A proline sits in a surface loop of the cyanobacterial protein Ycf35, with two arginines before it and two glycines and a tyrosine after it. This loop and its neighboring helices formed the site for an antibody Fv. All structures and binding effects here were computed from modelled interfaces, not measured.

Target: MSHFTTVRLELKNRAVLKATLEQLGFTVALDAAVRGYKGETTRADLVVRRPGGYDIGFRRVGDHLEMVADFWGVGSSAERLLAPIRQRYARNVLIETAAAQGFTVESEQVGEAGEVRVVIARWA

Starting Fv: VH: EVQLLESGGGLVQPGGSLRLSCAASGITFEDYDWLYWVRQAPGKGLEWIGSIVSDGGSKTYYADSAKGRFTISRDNSKNTLYLQMNSLRAEDTAVYYCARLLIEGYEEYWLWGQGTLVTVSS VL: DIQMTQSPSSLSASVGDRVTITCQASESVDFDELAWYQQKPGKAPKLLIYRDSNLASGVPSRFSGSGSGTDFTLTISSLQPEDFATYYCQQYNGFTFARLTFGGGTKVEIK

Backbone model:
């Protein structure tokens, strides 16, 4: 049995997730091995590469994505990692939808409860 | 045995150029590996200079003190990391180290070379 | 970039003393990826602690690390003569950027 653990995600859009990860400053490889304990690997659609290993993978399972990693080797919990990813992902979906309708983002705020508020403006 | 060995240091005049090498043995530089240059001026602390990610190409990152003057590159066929230093100044006088994070199981090793001295002086 | 403020810059202590060195990050260190190094004159840095609190192989148990987020501490529980050295913290965040940041160092002198 591998040291990899999987976490089911509600996120569905891989392209938005890739953009999200890159905006957060990650180095992202496509269709690559996720490095784990003592040379163990598994495959993922998106792989956040980390210095020295213990990568973080994201892959499709049916109609959803899952995150896969050896979180002990990573040194963080799935919840700590996913919080900024979910927040940025939600922002990116809102912006993509607004842009399709001719709006741009003028400001954004994160409320005390973690809600994201985006102020948009219409193109002339 | 896994080792990093820097070379190419020496005496150079201000405004001059110098190329440092870091040769690895006992390991092979792999795709998506991160390599680092760190320097230490005499009597001073450690200063990160820049990094390179080995991801099928080169992605480099530089400290502000190095931007525009220093270039990091690598040659996988020679298992060697490079630092090209141009427009050298007296404050660039330092021992230059290369470094790599190595992981075995859940243990981490920051592998450091022994350093190469660069002296920028008239 | 994350800045690391290390204190004190130097200290003098006697053999047997408990020594505490701190680093404060300007923002939270992702994945608690913070290391502590010992450096003796003319030598490359030697890893003591990785990921905040893990003792590197071959390092005496009198060394320990603790902290999280922005505040990190290296402790030497009973200072020995061979512990005369300069100590550095290092964040090595592989989460967002491949950038390293070192503390300014703490020189420990034995009385």
């Amino acid at each position: 049995m591998s040291h990899f653990t999987t976490v089911r995600l509600e996120l569905k859009n891989r392209a938005v997730l890739k953009a999200t990860l890159e905006q957060l400053g990650f180095t992202v490889a496509l269709d690559a091995a996720v490095r784990g304990y003592k040379g163990e690997t598994t495959r993922a659609d998106l792989v956040v590469r980390r210095p020295g290993g213990y990568d973080i993978g994201f892959r499709r399972v049916g109609d959803h994505l899952e995150m896969v990693a050896d979180f002990w080797g990573v040194g963080s919990s799935a919840e700590r990692l996913l919080a900024p990813i979910r927040q940025r992902y939600a922002r990116n979906v809102l912006i993509e939808t607004a842009a399709a309708q001719g709006f741009t983002v003028e400001s954004e705020q994160v409320g005390e409860a973690g809600e994201v508020r985006v102020v948009i403006a219409r193109w002339a | 045995e896994v080792q990093l060995l820097e070379s190419g240091g020496g005496l150079v005049q201000p405004g001059g150029s110098l190329r440092l090498s870091c040769a690895a043995s006992g390991i092979t530089f792999e795709d998506y590996d991160w390599l680092y240059w760190v320097r230490q001026a005499p009597g001073k602390g450690l200063e990160w200079i820049g990094s390179i990610v080995s991801d099928g190409g080169s992605k480099t990152y530089y400290a502000d003190s190095a931007k525009g003057r220093f270039t990091i590159s690598r040659d996988n066929s020679k298992n060697t990391l490079y630092l090209q230093m141009n427009s050298l100044r007296a404050e660039d006088t330092a021992v230059y180290y290369c470094a790599r994070l190595l992981i075995e199981g859940y243990e981490e090793y920051w592998l450091w070379g022994q350093g190469t001295l660069v002296t920028v002086s008239s | 970039d994350i800045q690391m403020t290390q204190s004190p810059s130097s200290l003098s202590a006697s053999v047997g003393d408990r020594v505490t060195i701190t680093c404060q990050a300007s923002e939270s260190v992702d994945f608690d990826e913070l290391a502590w190094y010992q450096q003796k004159p003319g030598k490359a840095p030697k890893l003591l602690i990785y990921r905040d609190s893990n003792l590197a192989s071959g390092v005496p148990s009198r060394f320990s690390g603790s902290g999280s987020g922005t505040d990190f501490t290296l402790t030497i529980s009973s200072l020995q003569p061979e512990d005369f050295a300069t100590y550095y913290c290092q964040q090595y965040n592989g989460f967002t950027f491949a950038r390293l940041t070192f503390g300014g160092g703490t020189k420990v002198e034995i009385k």

H: and L: mark the binder's heavy and light chains, each numbered sequentially. Residues without a prefix belong to the target.

## Variant 1

H:G105Y, L:D32E and L:F95L altered a CDR-H3 glycine whose backbone hydrogen-bonded to Y54, a CDR-L1 aspartate paired with R80, and a CDR-L3 ring against F26. They were predicted to render the binder far less potent than the starting design. No reliable pose emerged, so the cause stayed unclear.

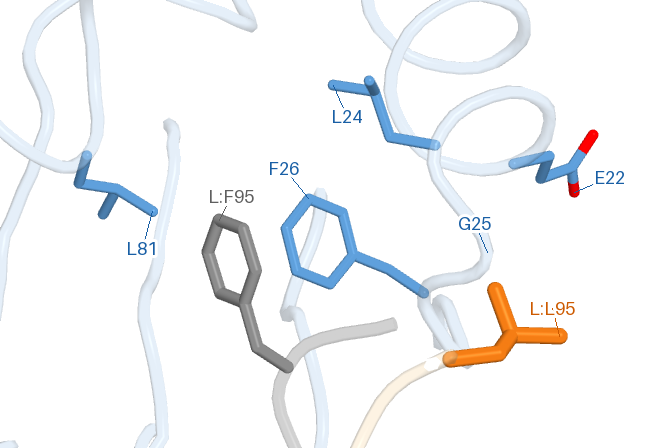
L:F95L near L24, G25 and F26, overlaid on the earlier pose, with the old side chain gray, the new one orange and target residues blue. These views use one predicted model apiece and draw its polar contacts as dashes; only those that persist from model to model count as bonds in the text.

## Variant 2

H:D55H changed a CDR-H2 residue that grazed T27, L:F31I replaced a ring lying against S76 and L81, and L:D32Q neutralized the partner of R80. Predicted binding weakened sharply. The binder could not be placed with confidence; losing the ring and the salt bridge together may have loosened CDR-L1.

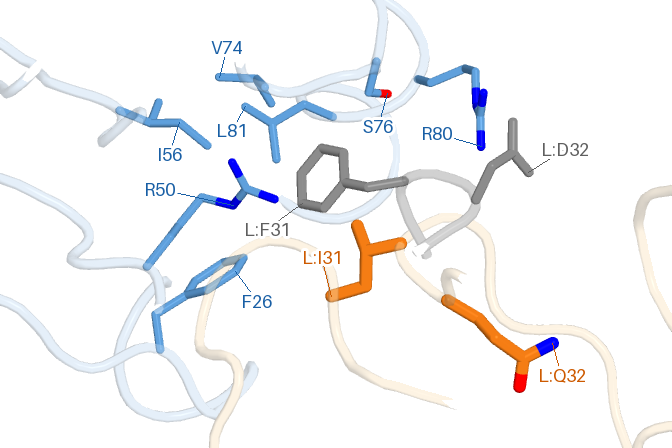
L:F31I and L:D32Q near S76, R80 and L81, overlaid on the earlier pose.

## Variant 3

H:I103T, H:G105D and L:F31Y changed the isoleucine against G52 and Y54, the glycine bonded to Y54, and the ring beside S76 and L81. The model gave a gain in affinity, making this the best design so far.

H:T103 kept only Y54, while H:D105 retained the backbone bond and reached Y37. L:Y31 lay against F26, L81 and P84 and hydrogen-bonded to the L81 backbone. Its hydroxyl plausibly anchored the ring, though the replacements were not separated.

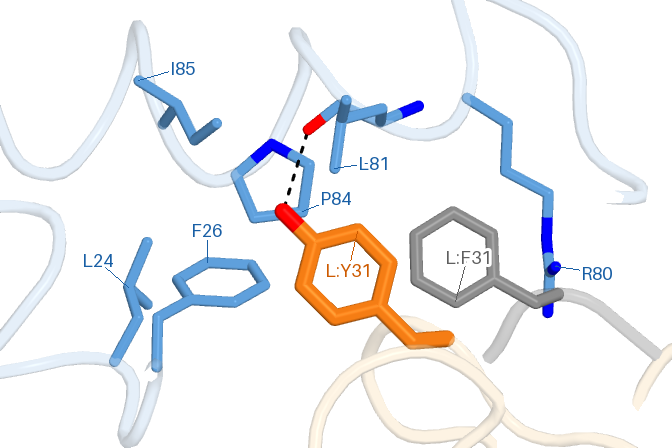
L:F31Y near F26, L81 and P84, with the old binder laid onto the new pose.

## Variant 4

H:T103I and H:D105G restored the starting residues beside Y54, and L:F97L removed a CDR-L3 ring resting on P51. Together they were expected to leave the binder far less potent than variant 3. No trustworthy pose was found. Both restored residues had supported one before, casting suspicion on L:F97L.

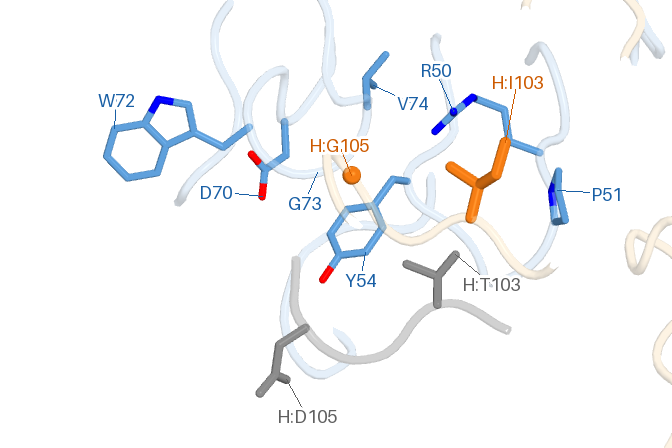
H:D105G and H:T103I near P51, Y54 and W72, overlaid on the earlier pose.

## Variant 5

H:K59L changed a lysine with no lasting contact, H:T103S trimmed the threonine against Y54, and L:R51L removed a CDR-L2 positive charge near R50. Computed binding fell steeply.

H:L59 met T27, H:S103 touched G52 and Y54, and L:L51 brushed G75. Elsewhere, H:Y32 lost T27, L:D30 lost P84 and L:Y31 lost F26, which may have outweighed any relief of charge repulsion.

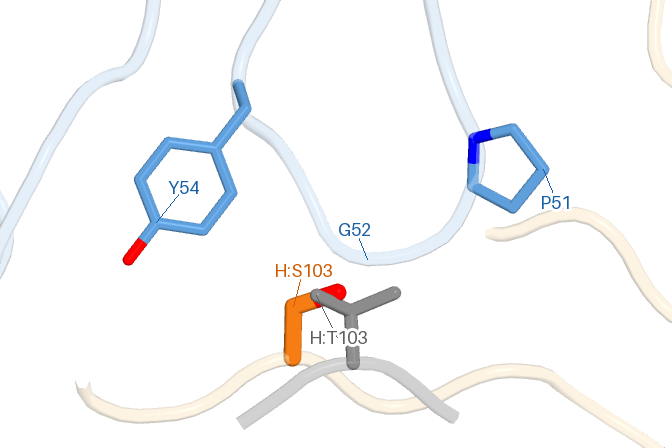
H:T103S beside P51, G52 and Y54.

## Variant 6

H:D55E lengthened an aspartate lying against T27, and H:D105G removed the side chain touching Y37. Predicted affinity rose, and this became the best design so far.

H:E55 touched A29 and formed a salt bridge with R49, probably thanks to its longer reach. H:G105 kept the Y54 bond, which needed no side chain. H:T103 gained a hydrogen bond to the G52 backbone, and L:E33 switched from R80 to R50.

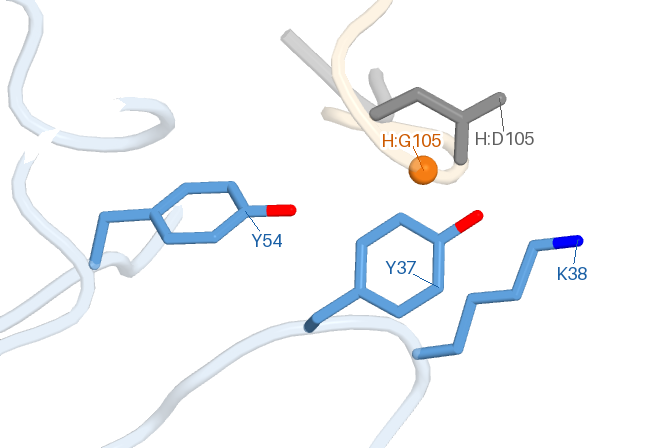
H:D105G beside Y37, K38 and Y54.

## Variant 7

H:T103Y replaced the threonine against G52 and Y54, L:D30S an aspartate grazing R80, and L:R51N an arginine bonded to the W72 backbone. The model suggested a more potent binder, and it replaced variant 6 as the best design so far.

H:Y103 covered G52 and Y54 without the threonine's hydrogen bond, L:S30 made a backbone hydrogen bond to R80, and L:N51 only skimmed G75. A flat ring may suit the exposed backbone at a glycine, but credit remained shared.

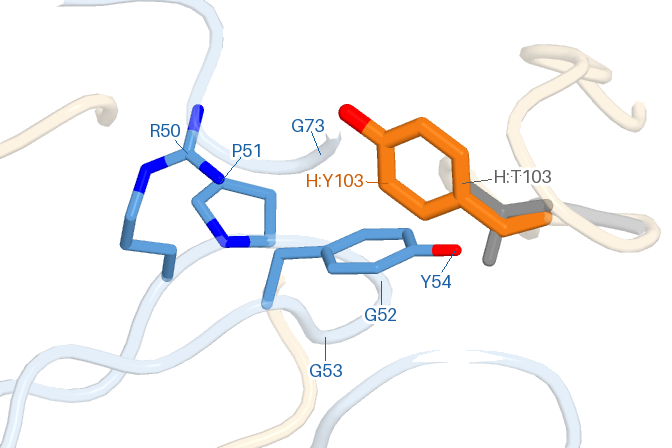
H:T103Y near P51, G52 and Y54.

## Variant 8

H:D33I removed a CDR-H1 salt bridge with R35, and H:L102V shortened a residue with no persistent contact. Modelled binding weakened greatly.

H:I33 hardly reached R35, and L:S30 lost its R80 bond, although H:Y32 gained a backbone bond to R35. The missing charge pair was the likeliest cause, but H:V102 could also have reshaped CDR-H3.

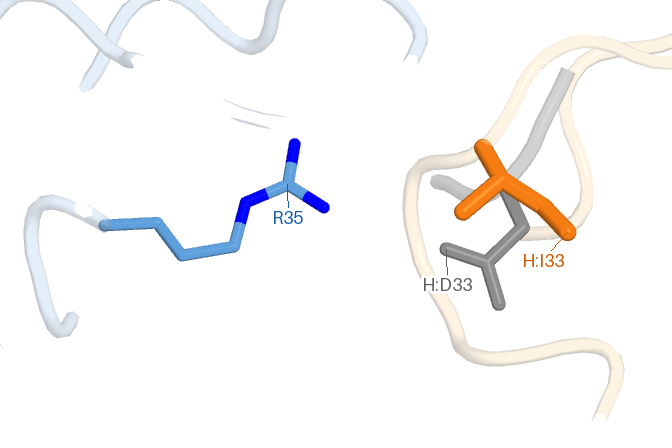
H:D33I beside R35.

## Variant 9

H:Y32D and H:Y103R replaced rings lying against T27 and R49, and against G52 and Y54, respectively. L:Y92H changed a residue at the fringe of P51. The prediction was a loss in affinity.

H:D32 kept only R49, and L:H92 made no stable contact. H:R103 held G52 and Y54 and bonded to the P51 backbone, but brought positive charge close to R50, a plausible penalty.

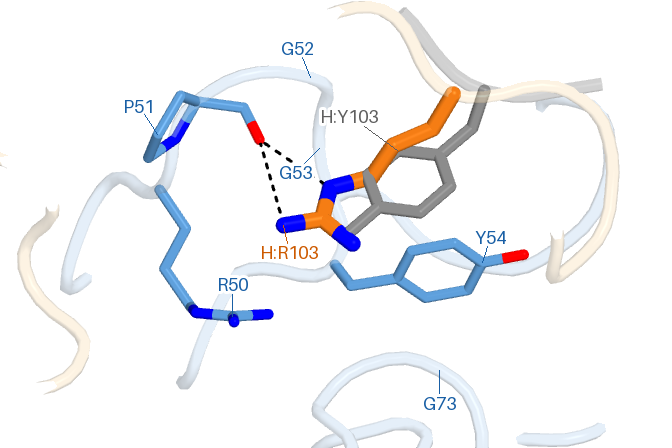
H:Y103R near R50, P51, G52 and Y54.

## Variant 10

H:W34Y shrank a tryptophan spanning T27, R49, R50 and P51, H:Y103I removed the ring over G52 and Y54, and H:G105D changed the glycine bonded to Y54. The binder was computed to be far less potent, and its placement was uncertain. H:I103 and H:D105 had each appeared in well-defined complexes, so the smaller ring at H:34 was the leading suspect.

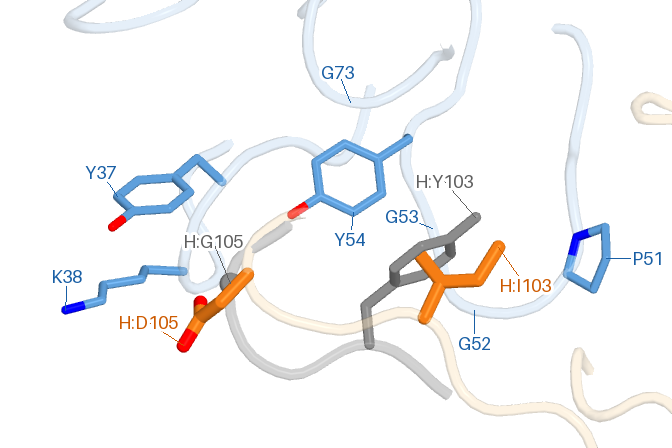
H:Y103I and H:G105D near Y37, G52 and Y54.

## Variant 11

H:K59F changed a lysine skimming F26 and T27, and H:Y103L the ring over G52 and Y54. H:Y106D replaced a tyrosine nestled among Y37, Y54, W72 and G73 and hydrogen-bonded to histidine H3 and D70. Predicted binding deteriorated badly, with no dependable pose. Aspartate would probably underfill this aromatic pocket and repel D70.

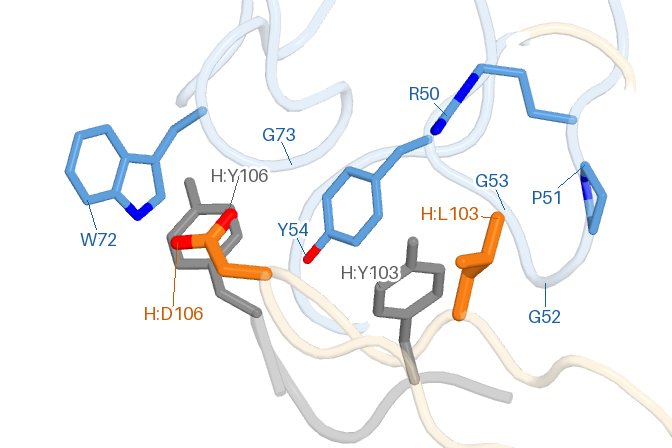
H:Y106D and H:Y103L near G52, Y54 and W72, overlaid on the earlier pose.

## Variant 12

H:W34Q and H:Y103V replaced the rings covering T27 and the loop from R49 to Y54. The model returned a large loss in affinity and no convincing complex. The smaller side chains presumably left too much of that loop uncovered.

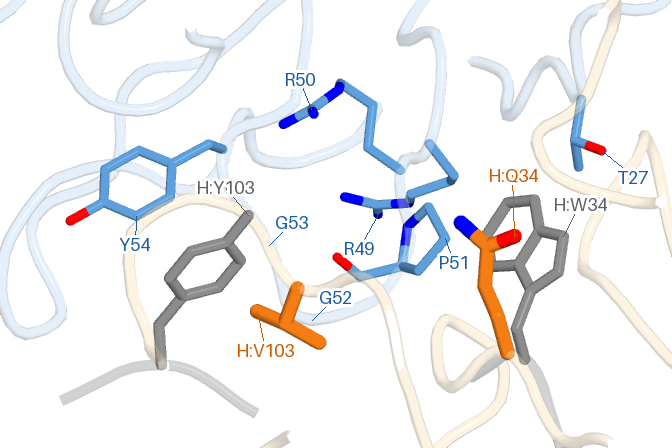
H:Y103V and H:W34Q near R49, P51 and Y54, overlaid on the earlier pose.

## Variant 13

H:V53Y enlarged a residue grazing T27, H:Y103W the ring over G52 and Y54, and L:T96I a threonine against G25. The binder was expected to be far less potent. Its pose was unresolved; all three added bulk, so crowding was possible but unconfirmed.

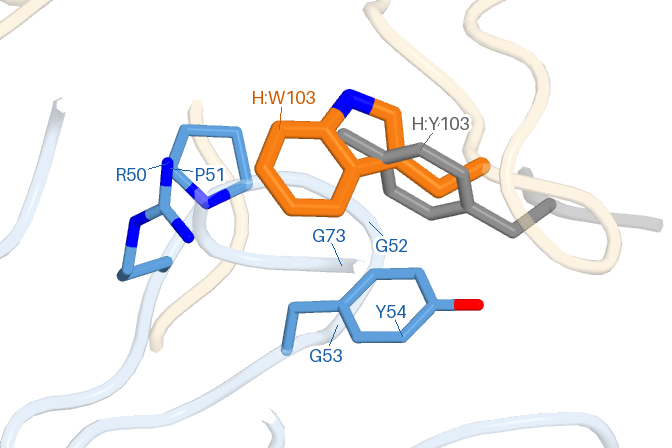
H:Y103W near P51, G52 and Y54.

## Variant 14

H:G105R and L:V29Y put large side chains on residues whose backbones bonded to Y54 and R80, respectively. Computed binding dropped markedly, and no pose was credible. Either could have displaced its backbone bond, and the arginine may have been repelled by nearby K38.

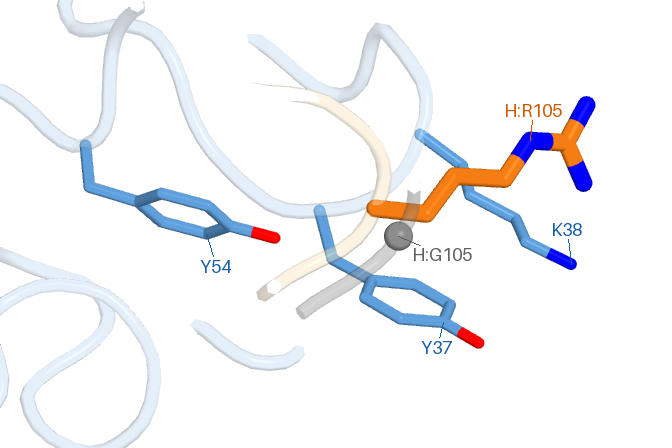
H:G105R near Y37, K38 and Y54, overlaid on the earlier pose.

## Variant 15

H:L101F enlarged a leucine against P51, while H:G105E and L:S30N changed residues with backbone bonds to Y54 and R80. A large loss in affinity was predicted. Without a settled pose, the contacts offered no explanation.

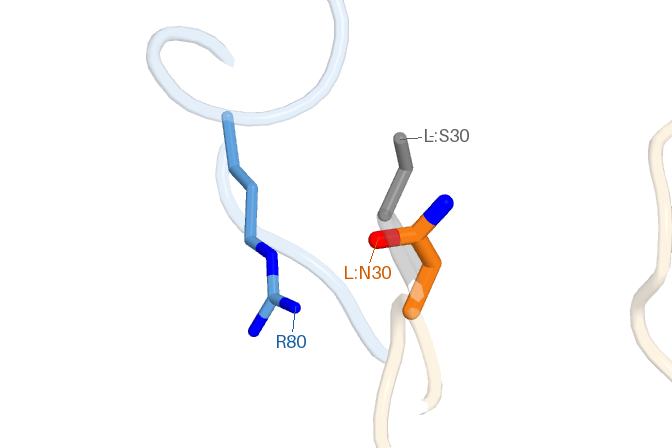
L:S30N beside R80, overlaid on the earlier pose.

## Variant 16

H:L101F again changed the leucine against P51, H:G105D the glycine bonded to Y54, and L:F97M a ring touching F26, R50 and P51. The model indicated a far less potent binder.

The pose shifted. H:F101 kept P51, L:M97 held only P51, and H:D105 lost the Y54 bond. H:W34 also lost R49, and H:Y106 lost H3. Since H:D105 had kept its bond in variant 3, the replacements around P51 more likely caused the movement.

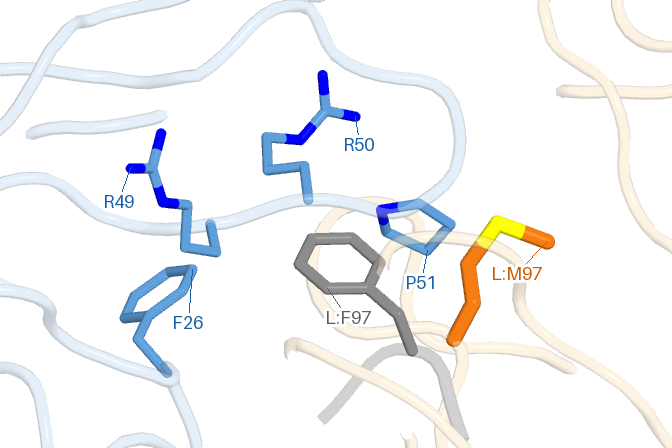
L:F97M near F26, R50 and P51.

## Variant 17

H:Y103L removed the ring over G52 and Y54, and L:Y31F took the hydroxyl from the ring against F26, S76 and L81. Predicted binding weakened severely, leaving no reliable pose. The starting design had bound in the model without either tyrosine, so their value may depend on the surrounding residues.

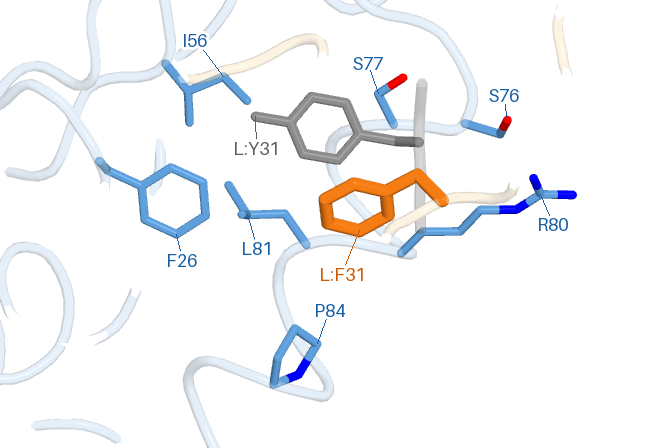
L:Y31F near F26, S76 and L81.

## What the predictions favor

Variant 7 was the best overall, with a confident modelled interface and far better predicted binding than the start. It carried H:D55E, H:I103Y, L:D30S, L:F31Y and L:R51N, although the H:E55 salt bridge was no longer among its contacts.

Final Fv: VH: EVQLLESGGGLVQPGGSLRLSCAASGITFEDYDWLYWVRQAPGKGLEWIGSIVSEGGSKTYYADSAKGRFTISRDNSKNTLYLQMNSLRAEDTAVYYCARLLYEGYEEYWLWGQGTLVTVSS VL: DIQMTQSPSSLSASVGDRVTITCQASESVSYDELAWYQQKPGKAPKLLIYNDSNLASGVPSRFSGSGSGTDFTLTISSLQPEDFATYYCQQYNGFTFARLTFGGGTKVEIK

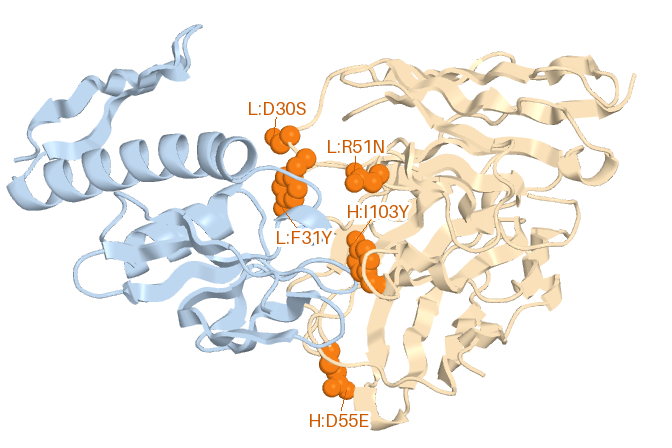
The whole final complex, with the target pale blue, the binder pale orange and side chains that differ from the start as orange spheres.

Every variant combined replacements, so preferences at single positions remained inferences. The predictions favored aromatic cover for the loop around P51: tryptophan at H:34, phenylalanine at L:97 and tyrosine at H:103, with leucine at H:101. They also favored tyrosine at H:106 in the pocket by Y54, D70 and W72, and rings at H:32 against R49 and at L:31 and L:95 against F26.

The favored polar contacts were aspartate at H:33 for R35, and backbone bonds from L:29 and L:30 to R80 and from H:105 to Y54. Glycine sufficed at H:105, where aspartate was tolerated in one setting. The predictions argued against shrinking the central rings, placing long or bulky side chains at H:105, and bringing positive charge close to R50.